# Nanobody design against a Streptomycetaceae anti-sigma factor antagonist

The nanobody covers a mostly helical surface of its target, an anti-sigma factor antagonist from Streptomycetaceae, where leucines lie among polar and charged side chains. All structures and binding changes described here are computed, and none has been checked by experiment.

Target sequence: MSTLGINVSEAPPRTTIALTGELDLETCPQVTTVTDELRLRGTTLRVDLSGVTFIGSTSLNMLLSLRLRAEAEGGTLELTGLQHQAERVLALTGTRDLFRILPSVPPVAPGVVGACC

Starting nanobody: EVQLVESGGGLVQAGDSLRLSCTASGRFYNIFTLAWFRQAPGKEREFVSVISLLRGNTDYADSVRGRFSISADSAKNTVYLQMNSLKPEDTAVYYCAVSKLFSPGPPREPGEYDHWGQGTQVTVSS

Numbering is sequential along each chain, not by an antibody scheme. All three binding loops (CDRs) reach the target. In CDR1, Y29 rests on target R69 and A72, and F32 on target N61, L64 and L68. In CDR2, L54 meets target L64, R67 and L68, and R55 meets target G94, D97 and L98. In CDR3, F102 lies on target L64 and T95. Every mutation is made in the nanobody, on the current lead, which is initially the starting design.

1. T33→D changes a CDR1 residue with no steady target contact. The mutant is predicted to bind more strongly than the starting design, and it becomes the current lead. D33 makes no steady contact either, but binder F32 now reaches target S65 and binder F102 gains a backbone hydrogen bond to target N61, while binder Y29 loses one to target S65. The benefit is probably indirect, through how the loops settle.

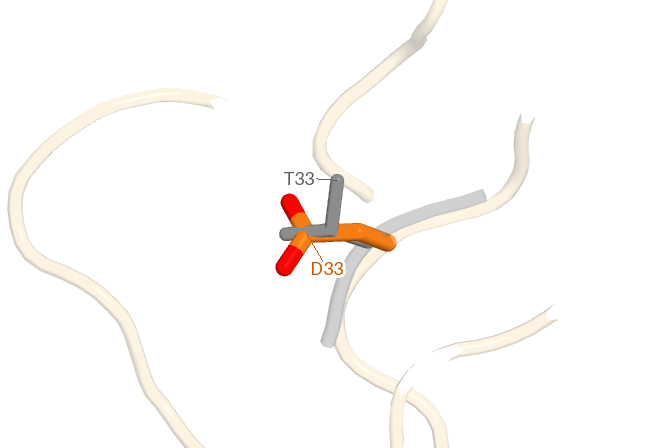
T33→D, with the old side chain gray and the new one orange; target residues, blue in close-ups, are too distant to appear. Throughout, dashed lines are the polar contacts of just the one model drawn; the text follows the consensus of the predictions, so the two can differ.

2. Y29→W, R55→K and F102→S alter the tyrosine on target R69, the arginine salt-bridged to target D97 and the phenylalanine on target L64 and T95. Predicted recognition of the target is far poorer than in the current lead. The mutant cannot be placed reliably. Losing the F102 ring may remove important nonpolar contact, though any of the mutations could be responsible.

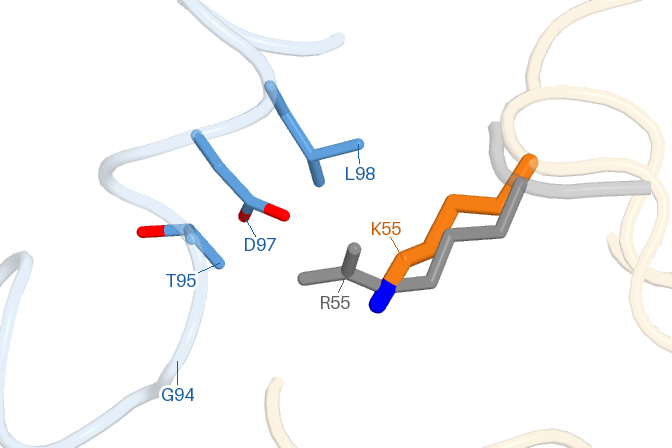
R55→K overlaid on the earlier design's pose, beside target G94, T95, D97 and L98.

3. Y29→F, L53→G and F102→L change residues that respectively lean on target R69, graze target L68 and cover target L64 and T95. Mutant versus current lead: predicted far worse. No dependable binding mode emerges. Glycine may loosen CDR2, and leucine may fit less well than a flat ring, but these effects are not separated.

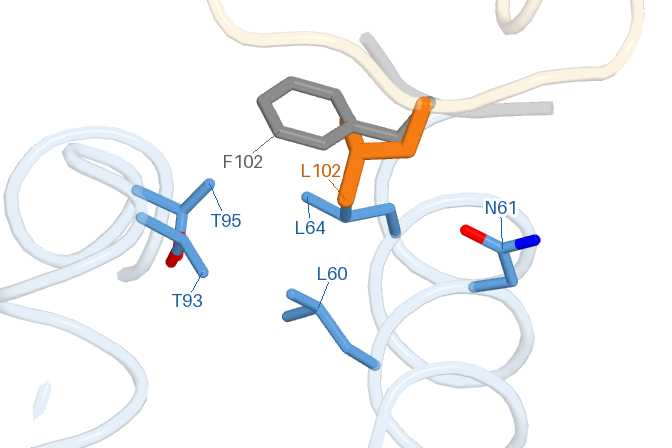
F102→L overlaid on the earlier design's pose, near target N61, L64 and T95.

4. P107→L replaces a CDR3 proline that has no lasting contact with the target. Binding is expected to be on par with the current lead, which stays. Leucine also makes no lasting contact, which may explain why it matters little.

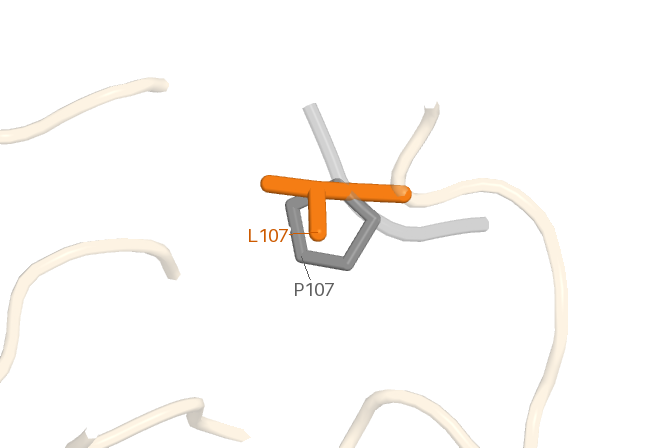
P107→L, with no target residue near enough to draw.

5. I31→M, L53→P and F102→D change two residues that brush target L68, plus the ring on target L64 and T95. Modelled recognition is much poorer than in the current lead, with no trustworthy complex. A charge beside target L64 would plausibly be costly, and proline could also distort CDR2.

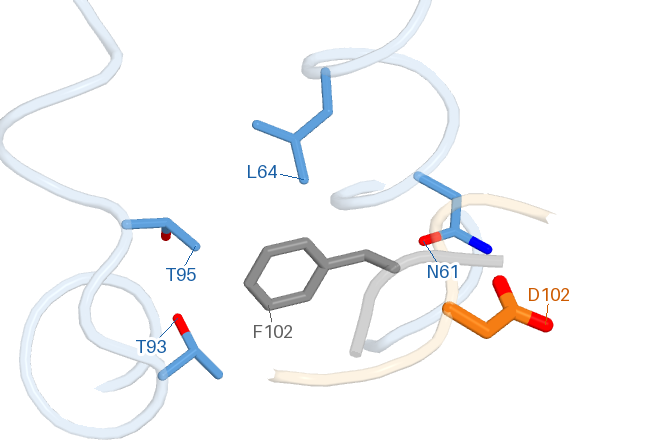
F102→D overlaid on the earlier design's pose, with target N61, L64, T93 and T95.

6. L54→Y changes the CDR2 leucine seated against target L64, L68 and L98. Against the current lead, the prediction is far worse. The nanobody's position becomes uncertain. This cluster of target leucines probably suits a compact nonpolar side chain better than a long ring with a polar tip.

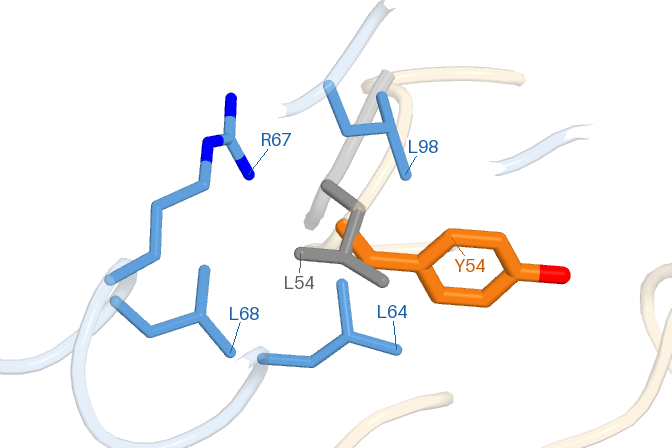
L54→Y among target L64, R67, L68 and L98.

7. L54→Y, L101→G and F102→Y alter the residue on the leucine cluster, one that skims target N61, and the ring on target L64 and T95. The mutant is expected to bind far more weakly than the current lead, and it has no reliable placement. L54→Y could account for this alone, so little is learned about the CDR3 mutations.

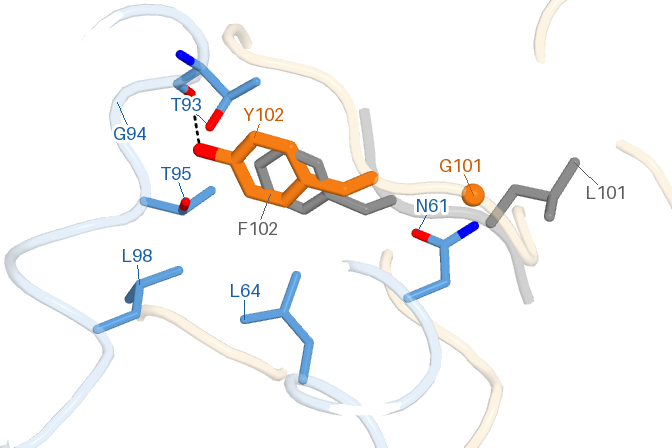
F102→Y and L101→G, near target N61, L64, T95 and L98.

8. Y29→H swaps the ring resting on target R69 for a smaller one. Predicted recognition is about equal to that of the current lead, so tyrosine stays. Histidine lies against target L68 and R69, suggesting that another flat, polar ring can do a similar job.

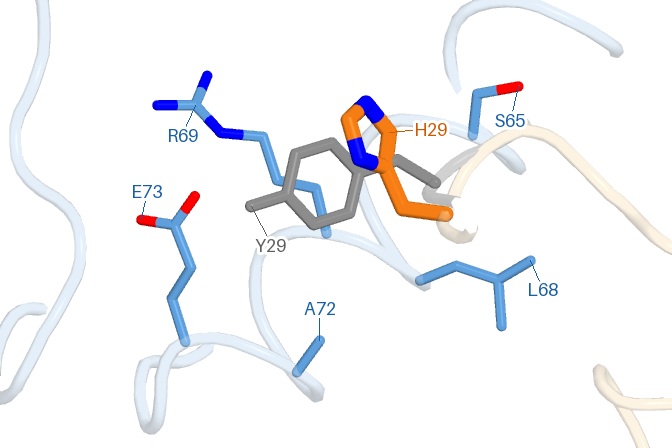
Y29→H beside target S65, L68, R69, A72 and E73.

9. S99→T, K100→L and P106→L all fall in CDR3, where K100 grazes target N61 and the others have no steady contact. The computed comparison favors the mutant, which becomes the current lead. None of the new residues holds a target contact. Binder L54 gains a backbone hydrogen bond to target R67, and binder F32 leaves target S65. A change in loop shape is possible, but the contacts neither explain the gain clearly nor single out a mutation.

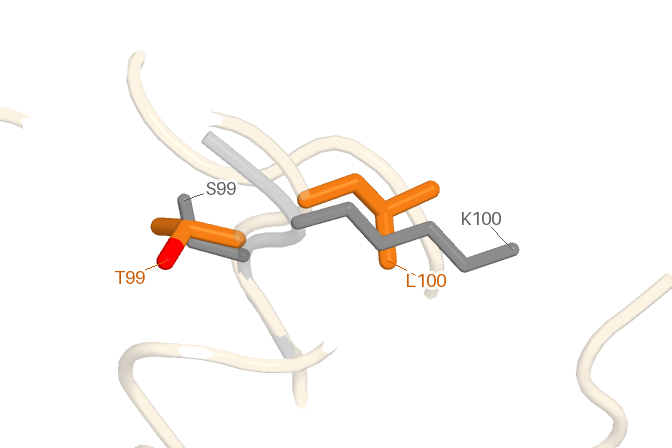
K100→L and S99→T, with no target residue within drawing range.

10. R27→Y, F32→T and L54→F replace a CDR1 arginine salt-bridged to target D36, the ring on target N61, L64 and L68, and the residue on the leucine cluster. Binding is expected to be far weaker than for the current lead. No convincing complex forms in the model. Lost charge pairing, lost ring contact and crowding at binder position 54 could each contribute.

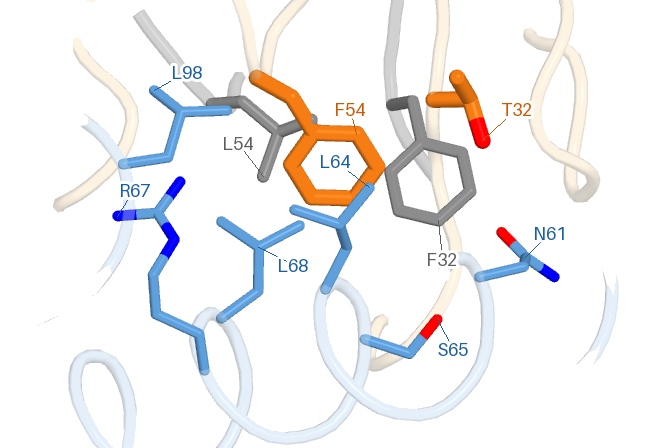
L54→F and F32→T, near target N61, L64, L68 and L98.

11. Y29→L replaces a tyrosine that now both rests on target R69 and hydrogen-bonds to target E73. Predicted recognition is far poorer than in the current lead, with no settled binding position. Since histidine is tolerated on an earlier lead, this site probably needs a flat ring, a polar group or both, and leucine offers neither.

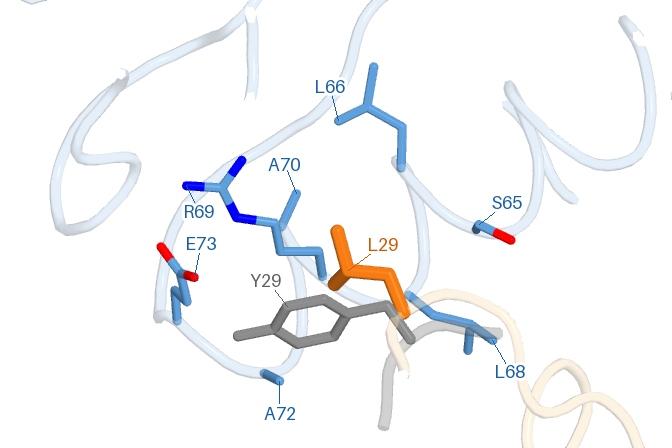
Y29→L overlaid on the earlier design's pose, near target S65, R69, A72 and E73.

12. I31→F enlarges a CDR1 residue that only brushes target L68. Mutant versus current lead: predicted much worse. The model finds no reliable arrangement. So slight a contact does not explain the loss, although the ring may crowd the interface or disturb CDR1.

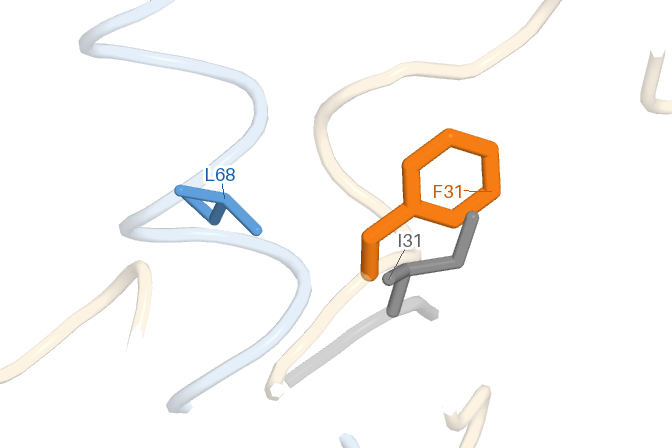
I31→F next to target L68.

13. Y29→H, L54→F and F102→W change the residues on target R69 and E73, on the leucine cluster, and on target L64 and T95. The mutant is predicted to bind much more weakly than the current lead, and its placement is uncertain. Because Y29→H alone is neutral on an earlier lead, extra bulk at binder position 54 or 102 is the likelier cause.

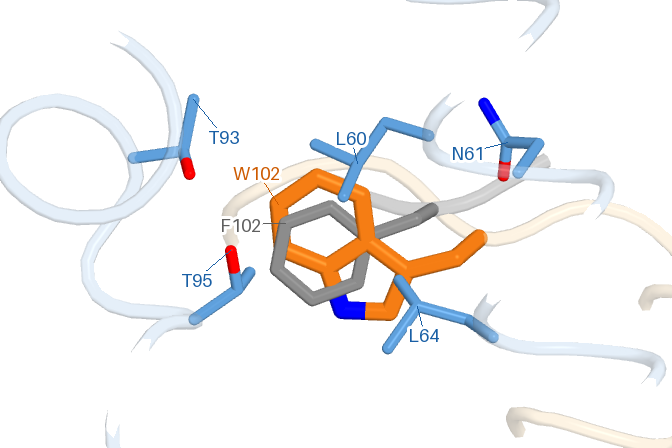
F102→W with target L60, N61, L64, T93 and T95.

14. L34→V, R55→F and S103→A change two residues without steady contacts and an arginine that pairs with target D97, hydrogen-bonds to the target G94 backbone and leans on target L98. Predicted recognition improves, and the mutant becomes the current lead. F55 lies on target G94 and L98, while binder V34 and A103 make no steady contact. The arginine's polar bonds are gone, as is the backbone hydrogen bond from binder L54 to target R67. Nonpolar contact by the ring may outweigh these losses, but the other mutations could share the credit.

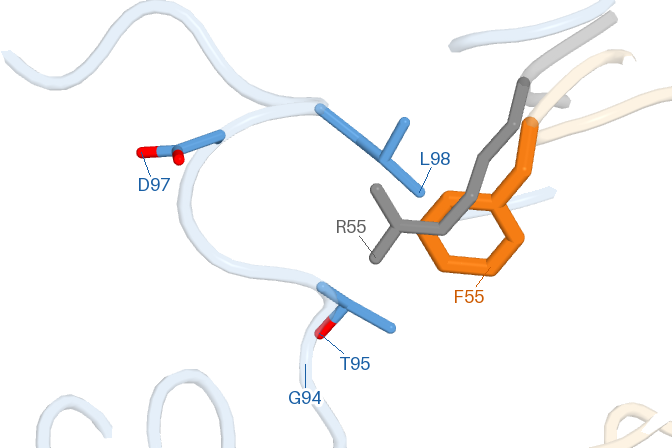
R55→F beside target G94, T95, D97 and L98.

15. R27→V, Y29→W and N30→S replace the arginine paired with target D36, the tyrosine now touching target S65, R69, A72 and E73, and an asparagine grazing target S65. Against the current lead, the prediction is far worse. No dependable complex emerges. Valine cannot form the salt bridge and tryptophan may be too large, though neither effect is isolated.

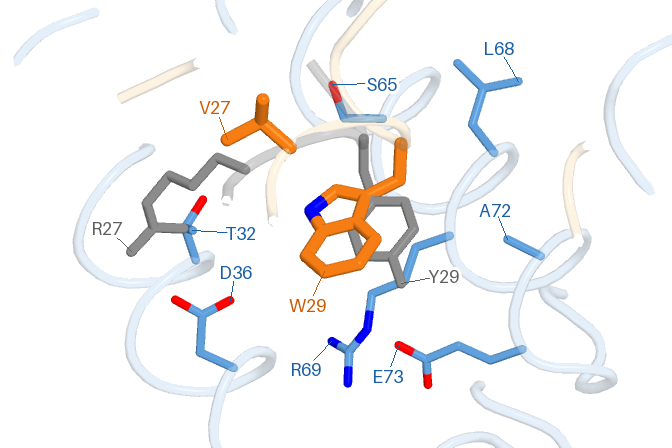
Y29→W and R27→V overlaid on the earlier design's pose, near target D36, S65, R69 and E73.

The best design overall is mutant 14, which carries T33→D, L34→V, R55→F, S99→T, K100→L, S103→A and P106→L. It is predicted to bind far better than the starting design, and its interface is modelled with confidence.

Final nanobody: EVQLVESGGGLVQAGDSLRLSCTASGRFYNIFDVAWFRQAPGKEREFVSVISLLFGNTDYADSVRGRFSISADSAKNTVYLQMNSLKPEDTAVYYCAVTLLFAPGLPREPGEYDHWGQGTQVTVSS

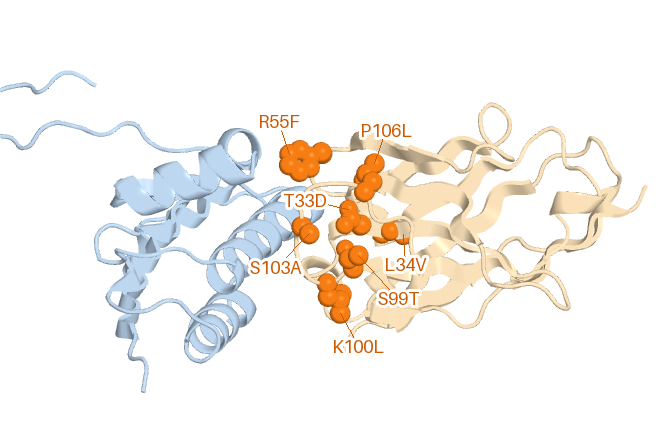
The final complex, with the target pale blue, the binder pale orange and side chains that differ from the start as orange spheres.

The predictions favor a binder that covers target L64, L68 and L98 with nonpolar side chains: phenylalanines at binder positions 32, 55 and 102, and a compact leucine at 54. The evidence for these phenylalanines comes from contacts and combined mutations, and position 55 also accommodates arginine. Around this core, the favored design pairs binder R27 with target D36 and sets a polar ring at binder position 29 against target R69, with tyrosine retained and histidine comparable. Residues without steady contact also count, most clearly binder D33.

The clearest mutations to avoid are L54→Y, Y29→L and I31→F, each predicted to be very damaging alone. Every mutant that replaces binder R27, F32 or F102, or carries L54→F, is also predicted far worse, though always in company with other mutations.